The starting design is an antibody Fv that sits against a largely helical face of its target, the cytochrome c oxidase subunit 6B-like protein new16 from Microascales. All structures here are computed, and every outcome comes from assessing those models, not from measurement.

Target sequence: MGLFGSSKEETRREAVRSGSAVPTRSERLLCWAARDAYFACLDANNIVNAHAEAAAAAAKCPAESKEFERDCARQWVKYFKDWRVADDARRKRIEKLEKEGAEPINLAVRPVN

Starting design: VH: EVQLQESGAELMKPGASVKISCKATGYSIGTYSMEWIKQRPGHSLEWIGEIFSGLGLIYYNEKVKGKVTFTADASSNTAYMQLSSLTSEDSAVYYCARFYLGDSYWGQGTTLTVSS VL: DIELTQSPATLSVTPGDSVSLSCRASQSVGNHLHWYQQKSHESPRLLIKYASTLASGIPSRFSGSGSGTDFTLSINSVETEDFGVYFCQQDKSDALTFGGGTKLDIK

Backbone model:
């Protein structure tokens, strides 16, 4: 199983990355852990939009970016980067409402924490 | 702080359908799987399945295929489990949960009673 | 599915006793084995993650050991608040499974 075993592992990894195979629970956990490490690195470098700031993200977070792209499907990498931008916009909108909600209106609905 | 809040207890007739909700706070349901777990009185926990709503991935325990449907609503950050064709064997407490790197967060449980 | 077998089914102890609860997996789960406590009418409470790591907020009298197929939860000097049912859970496979539980009764 030496050479063929290595070829099977590389084939599986590419099948998950390309989206032709559904990731196992273990593969998803590796992906989410790599995502969280990458996002922590982006946070430390004040990068929100990893697409718009791709050069800075690659320069500041090369190892984290490599592992994120290694362990996650390409569609998942895109989804999480997009999600990060949408989540930042949502958080900024909540902060704006909290400043405006210094008025005493108890009907303001707090977003999810 | 991650919290999962389930809908209230349900009393249902055999043959009906019910939809249990699980509202998440402290994180987006689009970034982790939501797990669903059944516990009949005096029994251990039984995994029903999971939904990763961000990319529409759904996995059901083979034992519950055809009984259960998972959905989610990103705008309300809420996951749903629908049970169909209810029988007395569906009487149980149902939990939603999030498992990640050994940690877990659990809903408070939804008691479903199916009686004639 | 990976079957988890817990023993004993029930254990009656006096506060201050030290006890060990067993969980055996039908195939190796590595260290992907977690322990929960469940009290009547409550959600499960995580005690030990990854076989031996104490969960946040859990007293140090709880400990876990083992790997592969044989796992042990130990409680040093049981307290009256420790009564309840204890479950092991594996997340190595896609289908999660739980053990049948060990009921700890306090005399």
């Amino acid at each position: 199983m030496g050479l063929f075993g290595s070829s099977k592992e590389e084939t599986r990894r590419e099948a998950v990355r390309s989206g032709s195979a559904v990731p196992t629970r273990s593969e998803r956990l590796l992906c989410w852990a790599a995502r969280d490490a990458y996002f922590a690195c982006l946070d430390a470098n004040n990068i929100v939009n990893a697409h718009a700031e791709a050069a800075a993200a690659a320069a500041k977070c090369p190892a984290e970016s490599k592992e994120f792209e290694r362990d996650c499907a390409r569609q998942w990498v895109k989804y999480f980067k997009d999600w990060r931008v949408a989540d930042d916009a949502r958080r900024k909108r909540i902060e704006k409402l909290e400043k405006e909600g210094a008025e005493p209106i108890n009907l303001a609905v707090r977003p999810v924490n | 702080e991650v919290q999962l809040q389930e809908s209230g207890a349900e009393l249902m007739k055999p043959g009906a359908s019910v939809k249990i909700s699980c509202k998440a706070t402290g994180y987006s349901i689009g970034t982790y799987s939501m797990e669903w777990i059944k516990q009949r009185p005096g029994h251990s926990l039984e995994w029903i399945g999971e939904i990763f709503s961000g990319l529409g991935l759904i996995y059901y325990n083979e034992k519950v295929k055809g009984k259960v449907t998972f959905t989610a609503d990103a705008s309300s950050n809420t996951a749903y489990m629908q049970l169909s064709s209810l029988t007395s064997e569906d009487s149980a407490v149902y939990y939603c949960a999030r498992f990640y790197l050994g940690d877990s967060y659990w809903g408070q449980g939804t008691t479903l009673t199916v009686s004639s | 599915d990976i079957e988890l077998t817990q023993s004993p089914a029930t254990l009656s102890v006096t506060p201050g006793d030290s006890v060990s609860l067993s969980c055996r997996a039908s195939q190796s789960v590595g260290n992907h084995l977690h322990w929960y406590q469940q009290k009547s009418h409550e959600s499960p409470r995580l005690l030990i993650k990854y076989a031996s790591t104490l969960a946040s907020g859990i007293p140090s009298r709880f400990s876990g050991s083992g790997s592969g197929t044989d796992f042990t939860l130990s409680i040093n000097s049981v307290e009256t608040e420790d009564f309840g049912v204890y479950f092991c859970q594996q997340d190595k496979s896609d289908a999660l499974t739980f053990g049948g539980g060990t009921k700890l009764d306090i005399k």

Binder residues are marked HC (heavy chain) or LC (light chain), and numbering runs sequentially along each chain. At one end of the site, HC F52, L55 and L57 lie against an aromatic patch of target W32, W76, Y79 and F80, while HC S28 and T31 meet target W83. In the middle, HC Y32 and Y100 hydrogen-bond to target D36. At the other end, HC E35 and E50 form salt bridges with target R25, HC E50 also reaches target R28, and LC D94 and L96 flank target R25.

## Mutant 1: HC T31I

HC T31, in CDR-H1, rests on target W83 and hydrogen-bonds through its backbone to target R35. Its mutation to isoleucine is predicted to be beneficial, and this mutant becomes the template, the design on which further mutations are made. Isoleucine keeps the backbone bond and packs against target R35, F80 and W83, while HC S33 gains contact with target W32. A larger nonpolar side chain probably suits these aromatic surroundings better than a hydroxyl.

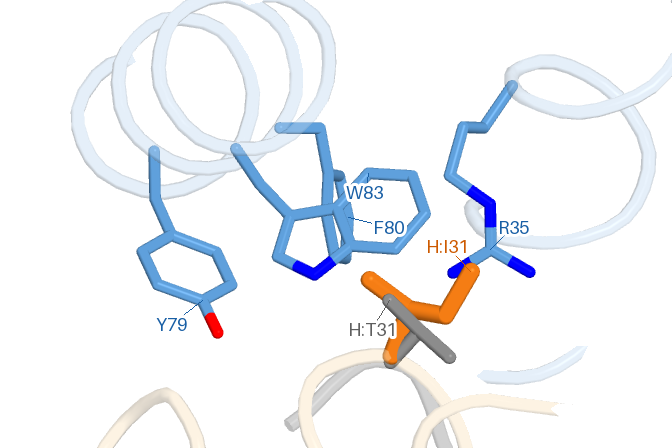
HC T31I beside target R35, Y79, F80 and W83, with the old side chain in gray, the new one in orange and target residues in blue. The close-ups each come from a single predicted structure, whose polar contacts are dashed; the text follows the consensus of the predictions, so the two can differ.

## Mutant 2: HC Y100F

HC Y100, in CDR-H3, lies against target L29, W32 and D36, hydrogen-bonding to D36 and to the backbone of W32 and A33. Removing its hydroxyl is predicted to be neutral, so the template stands. Phenylalanine retains the packing with target L29 and W32 but none of the hydrogen bonds, suggesting that they add little net benefit.

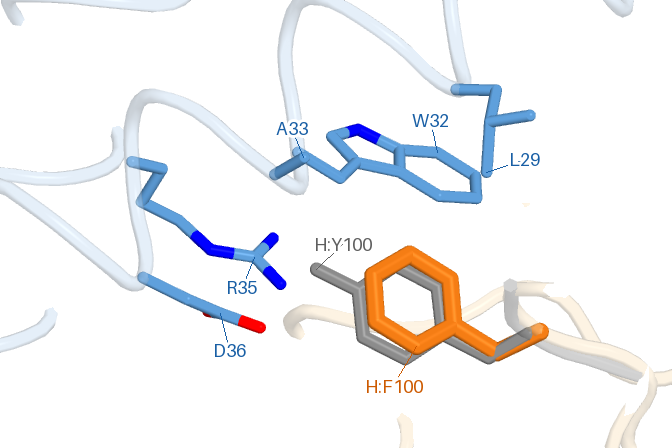
HC Y100F with target L29, W32, A33, R35 and D36.

## Mutant 3: HC L101I

The neighbouring HC L101, which contacts target A33, becomes isoleucine. The modelled interface is essentially unchanged in quality, and leucine stays. Isoleucine only grazes target L29 and A33, so the branching of this side chain appears to matter little.

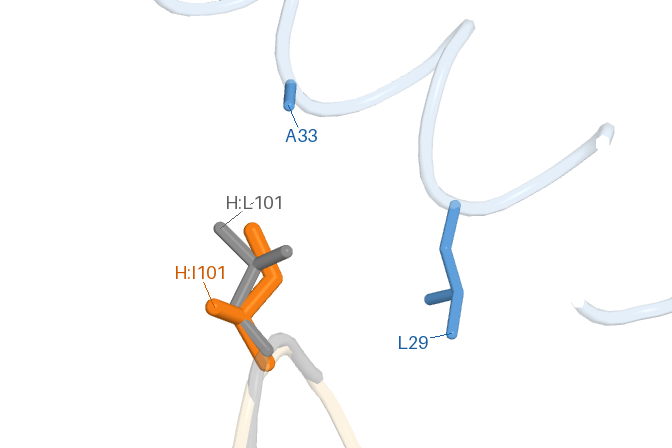
HC L101I near target L29 and A33.

## Mutant 4: LC D94G

LC D94, in CDR-L3, touches target T24 and holds target R25 by hydrogen bonds involving the backbone of each residue. With glycine here, the mutant is a far poorer predicted binder and is discarded. No reliable binding arrangement emerges, so new contacts cannot be assigned. Losing an acid beside an arginine is a plausible cause, perhaps compounded by a more flexible loop.

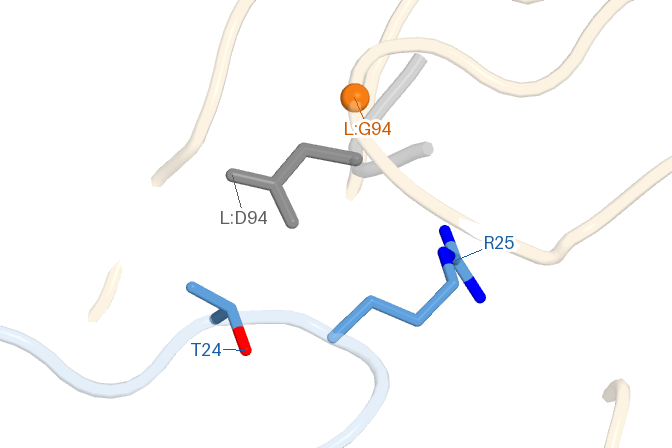
LC D94G with target T24 and R25.

## Mutant 5: HC E50S

Serine replaces HC E50, the CDR-H2 glutamate that pairs with target R25 and R28. The modelled interface deteriorates sharply, and the template keeps its glutamate. Serine finds no consistent partner, and the Fv binds in a different orientation. Being short and uncharged, it presumably cannot anchor the two arginines.

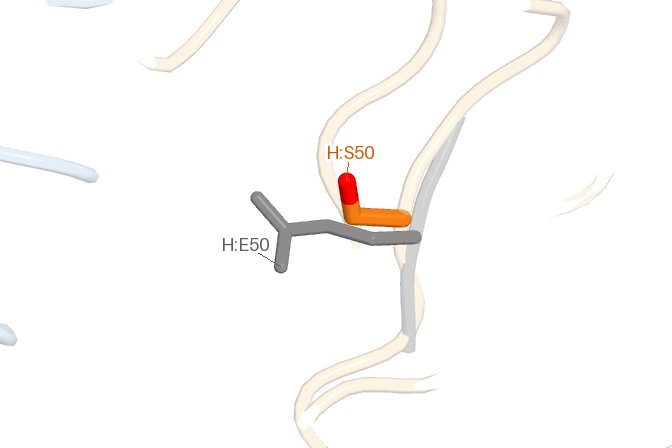
HC E50S, with the template superimposed on the mutant and no target residue drawn.

## Mutant 6: LC L96Q

LC L96 leans on target R25 from CDR-L3. Mutation to glutamine is predicted to be neutral and is not adopted. Glutamine makes the same contact, which suggests that this position accepts a polar, uncharged side chain as readily as a nonpolar one.

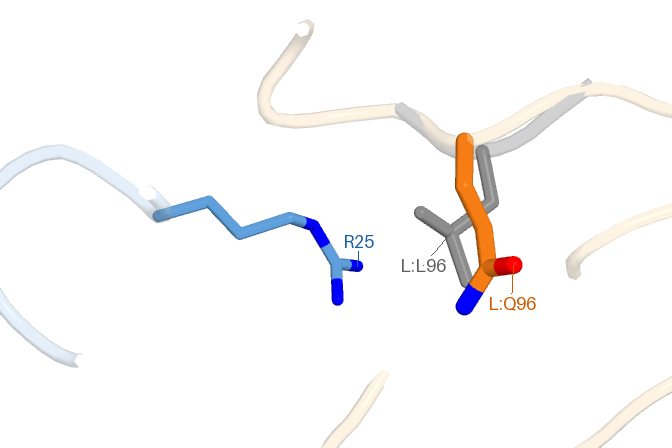
LC L96Q beside target R25.

## Mutant 7: LC L96K

The same leucine next to target R25 now becomes lysine. This mutation is predicted to be strongly deleterious, and leucine remains. Lysine still lies along the arginine but brings a positive charge close to it, and LC D94 loses contact with target T24. Since glutamine is tolerated, charge repulsion is a likelier explanation than polarity.

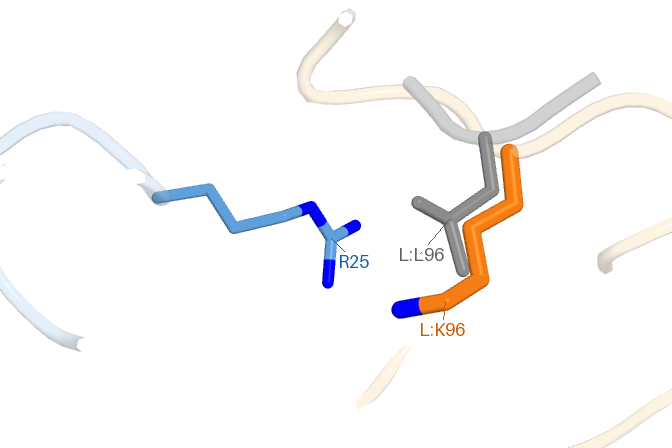
LC L96K beside target R25.

## Mutant 8: LC D94L

Leucine, similar in size but nonpolar, replaces LC D94 at its contact with target T24 and R25. The result is a much poorer predicted binder, which is set aside. Leucine merely brushes target R25, and HC Y59 parts from target V22. A new salt bridge from LC D91 to target R25 apparently cannot make up for the missing aspartate.

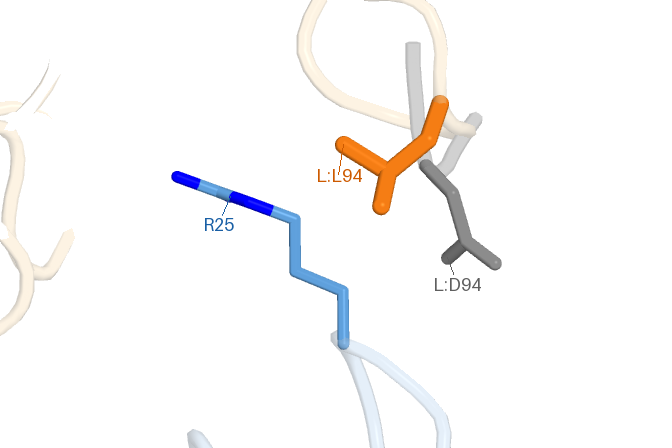
LC D94L near target R25, with the template superimposed on the mutant.

## Mutant 9: HC E35Q/E50I/L57Q

These mutations remove the charges of HC E35, paired with target R25, and HC E50, paired with target R25 and R28. They also put a polar residue in place of HC L57, which rests on target W76. The modelled interface deteriorates severely, and none is kept. The Fv cannot be placed with confidence. Losing HC E50 may suffice to explain this, given mutant 5, but the effects are not separated.

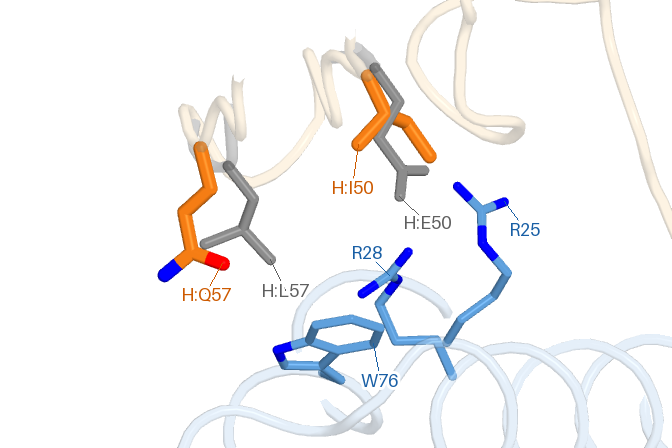
HC E50I/L57Q with target R25, R28 and W76, the mutant superimposed on the template.

## Mutant 10: HC S33T/E35I/Y100W

In the template, HC S33 touches target W32, HC E35 pairs with target R25, and HC Y100 spans target L29, W32, A33 and D36. Changing them to threonine, isoleucine and tryptophan is predicted to be neutral, leaving the template as it is. Threonine still meets target W32, tryptophan covers target L29, W32 and A33, and HC F52 gains target Y79. Isoleucine makes no lasting contact, so the HC E35 salt bridge seems dispensable, unless the other mutations offset its loss.

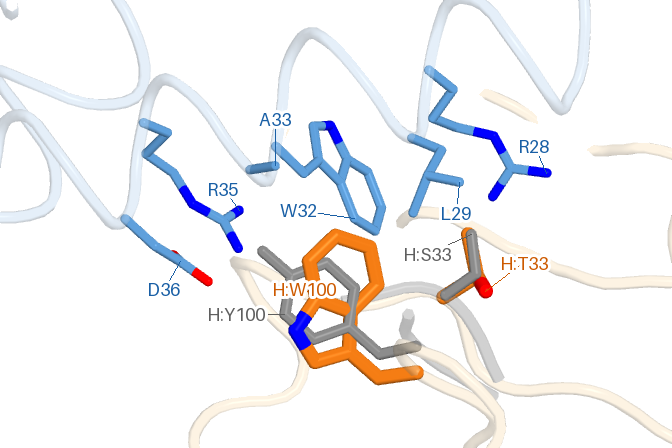
HC S33T/Y100W with target R28, L29, W32, A33, R35 and D36.

## Mutant 11: HC Y100H

Histidine replaces HC Y100, with its packing and hydrogen bonds along the target helix from L29 to D36. The modelled interface improves, and HC Y100H joins HC T31I in the template. Histidine contacts target W32 and hydrogen-bonds to target D36, while the Fv shifts and HC F52 leaves target W76. A smaller polar ring may let the binder settle more favourably, although the contacts alone do not explain the gain.

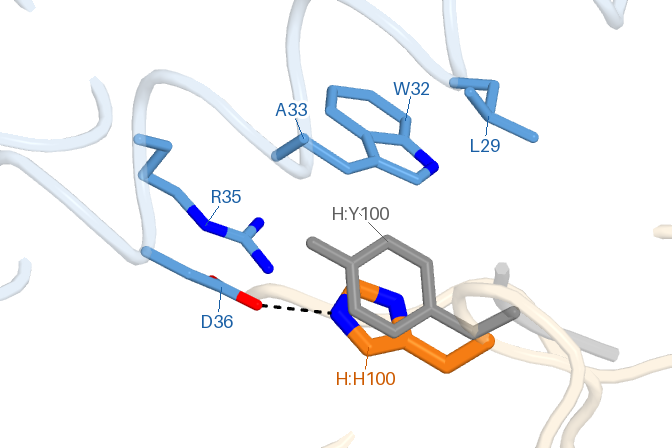
HC Y100H with target L29, W32, A33, R35 and D36.

## Mutant 12: HC L55Y

HC L55, in CDR-H2, now nestles among target W32, W76, Y79 and F80. Tyrosine here is predicted to be deleterious and is rejected. It packs against target Q75, W76 and Y79 and hydrogen-bonds to the backbone of the first two, but loses W32 and F80. The Fv shifts, restoring packing of HC I31 with target R35 and HC F52 with target W76. The ring is probably too large for the hollow that leucine fills.

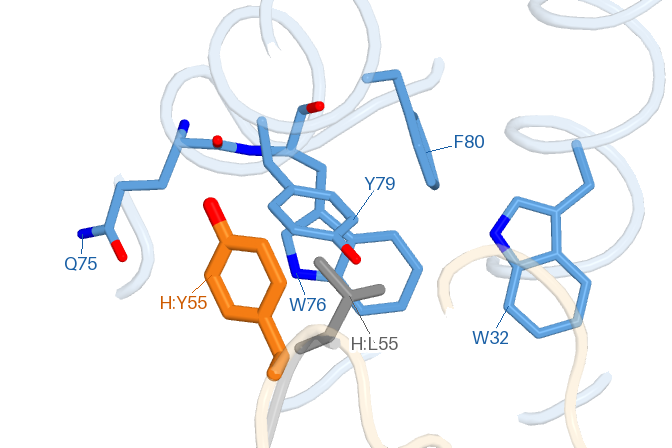
HC L55Y among target W32, Q75, W76, Y79 and F80.

## Mutant 13: HC G30R/Y59W with LC D94R

Arginines replace HC G30, whose backbone bonds to target Y79, and LC D94, which engages target T24 and R25. Tryptophan replaces HC Y59, which touches target V22. This mutant is a far poorer predicted binder and goes no further. The model gives no dependable placement. Charge reversal beside target R25 is the natural suspect, though either HC mutation could contribute.

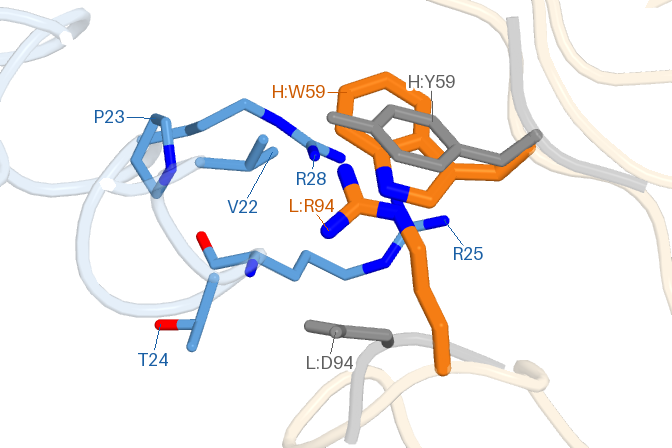
HC Y59W and LC D94R with target V22, P23, T24, R25 and R28, the mutant superimposed on the template.

## Mutant 14: LC S93T

LC S93, in only glancing contact with target R25, becomes threonine. The modelled interface neither improves nor deteriorates appreciably, and serine is retained. Threonine hydrogen-bonds to target R25 through its backbone, and HC I31 regains packing with target R35. The added methyl group itself seems to offer the target little.

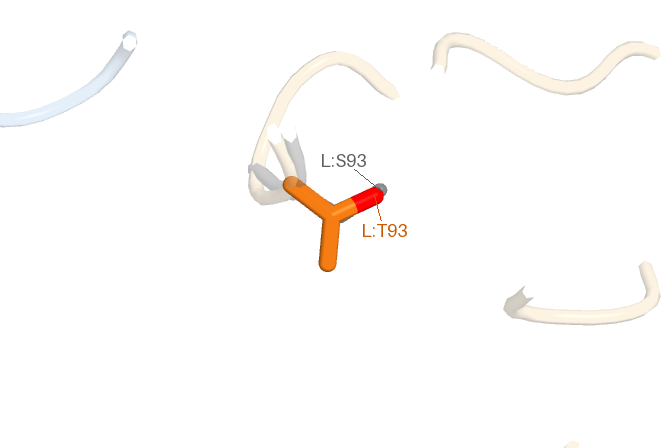
LC S93T, with no target residue close enough to draw.

## Mutant 15: LC D94A

LC D94 is trimmed to alanine, removing the carboxylate near target T24 and R25. The mutation is predicted to be highly deleterious, so aspartate stays. The Fv docks differently, with alanine now among target R93, K96, L97 and E100, away from its former partners. Together with the glycine and leucine mutants, this suggests that the acid helps hold the LC at the original site.

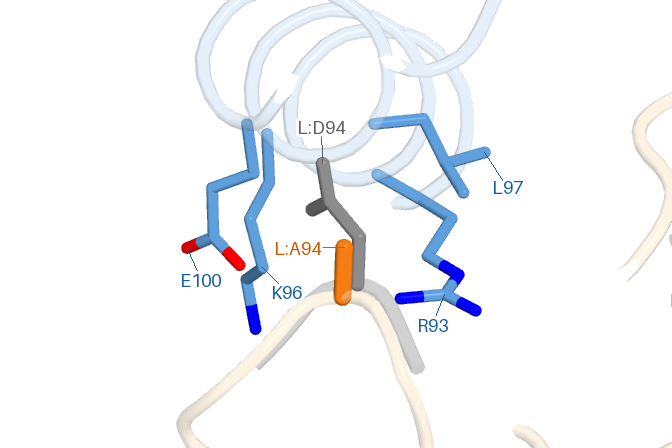
LC D94A with target R93, K96, L97 and E100, the template superimposed on the mutant.

## Mutant 16: HC I31M/L55I with LC D94E

Three conservative mutations alter HC I31, which lies on target F80 and W83, HC L55 in the aromatic patch, and LC D94 beside target T24 and R25. Together they are predicted to be neutral and are not carried forward. Methionine adds packing with target R35 and F39, isoleucine keeps all of leucine's partners, and glutamate forms salt bridges with target R25 and R28. Each position appears to tolerate a new shape when its chemistry is preserved, although opposing effects could cancel.

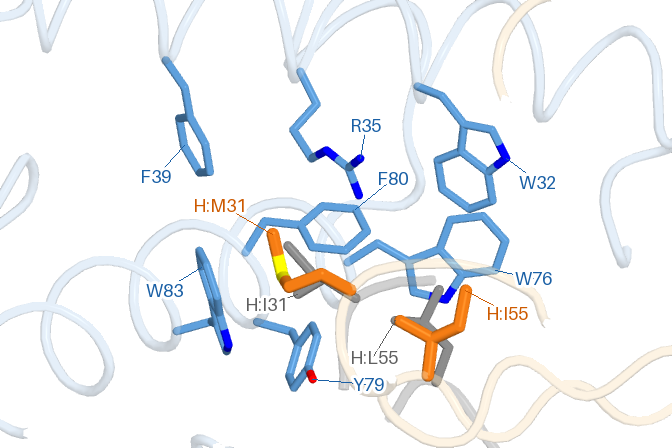
HC I31M/L55I with target W32, R35, F39, W76, Y79, F80 and W83.

## Mutant 17: HC G30L/S33F with LC H32M

HC G30 bonds to target Y79 through its backbone, HC S33 by now has no stable contact, and LC H32, in CDR-L1, just reaches target L29. With leucine, phenylalanine and methionine in their places, the mutant is a better predicted binder and becomes the template. Leucine keeps the backbone bond and adds packing with target W83, phenylalanine lies against target R28 and W32, and methionine skims target S26. As the Fv shifts, HC E35 loses its salt bridge to target R25 and LC D94 its bond to that residue's backbone. The new CDR-H1 packing plausibly outweighs these losses, but no single mutation can be credited.

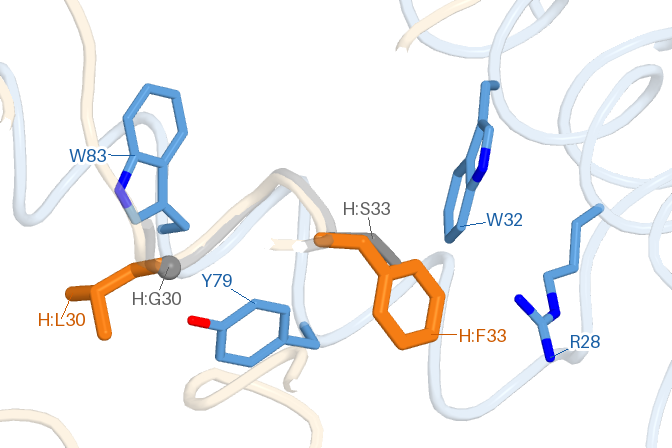
HC G30L/S33F with target R28, W32, Y79 and W83.

## Mutant 18: LC S93A

In this template LC S93 makes a backbone hydrogen bond to target R25. Substituting alanine gives an equivalent predicted binder, and serine remains. The bond persists, as expected of a main-chain contact, and with the threonine result this suggests that the side chain matters little.

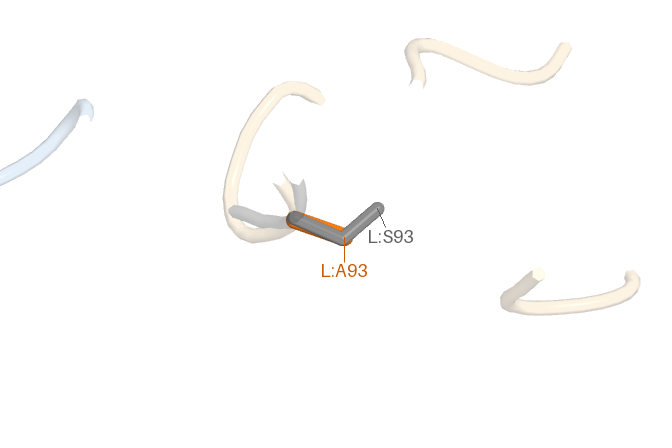
LC S93A, with no target residue near enough to be shown.

## The resulting design and the target's preferences

The best design overall is mutant 17, which carries HC G30L/T31I/S33F/Y100H and LC H32M. It is a far better predicted binder than the starting Fv, and its interface is modelled with confidence.

Final design: VH: EVQLQESGAELMKPGASVKISCKATGYSILIYFMEWIKQRPGHSLEWIGEIFSGLGLIYYNEKVKGKVTFTADASSNTAYMQLSSLTSEDSAVYYCARFHLGDSYWGQGTTLTVSS VL: DIELTQSPATLSVTPGDSVSLSCRASQSVGNMLHWYQQKSHESPRLLIKYASTLASGIPSRFSGSGSGTDFTLSINSVETEDFGVYFCQQDKSDALTFGGGTKLDIK

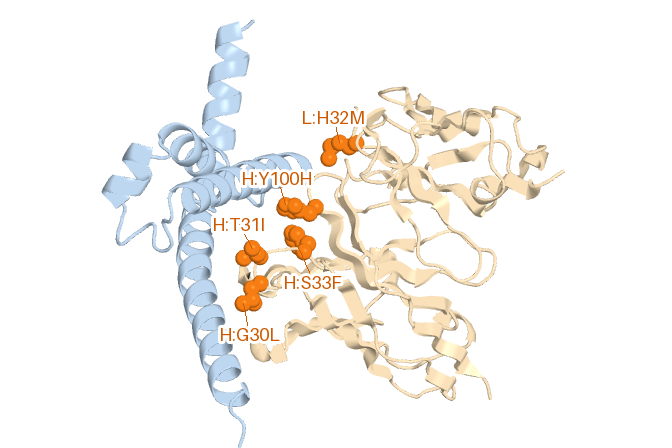
The whole final complex, with the target in pale blue, the binder in pale orange and side chains that differ from the start as orange spheres.

Opposite target R25 and R28, the predictions favour acidic side chains at HC 50 and LC 94. Every mutant lacking either acid is a far poorer predicted binder, whereas glutamate at LC 94 is tolerated in combination and the HC E35 salt bridge appears expendable. LC 96 accepts leucine or glutamine, and LC 93 accepts serine, threonine or alanine.

Over target W32, W76, Y79, F80 and W83, the predictions favour nonpolar packing. Isoleucine at HC 31 helps on its own, and leucine at HC 30 and phenylalanine at HC 33 belong to a favourable combination. HC F52 and L57 also cover this patch, along with an aliphatic residue at HC 55. At HC 100, facing target W32 and D36, histidine is preferred to the larger rings tried.

The changes to avoid, on these predictions, are removing either key acid, placing a positive charge beside target R25, and putting a ring as bulky as tyrosine at HC 55.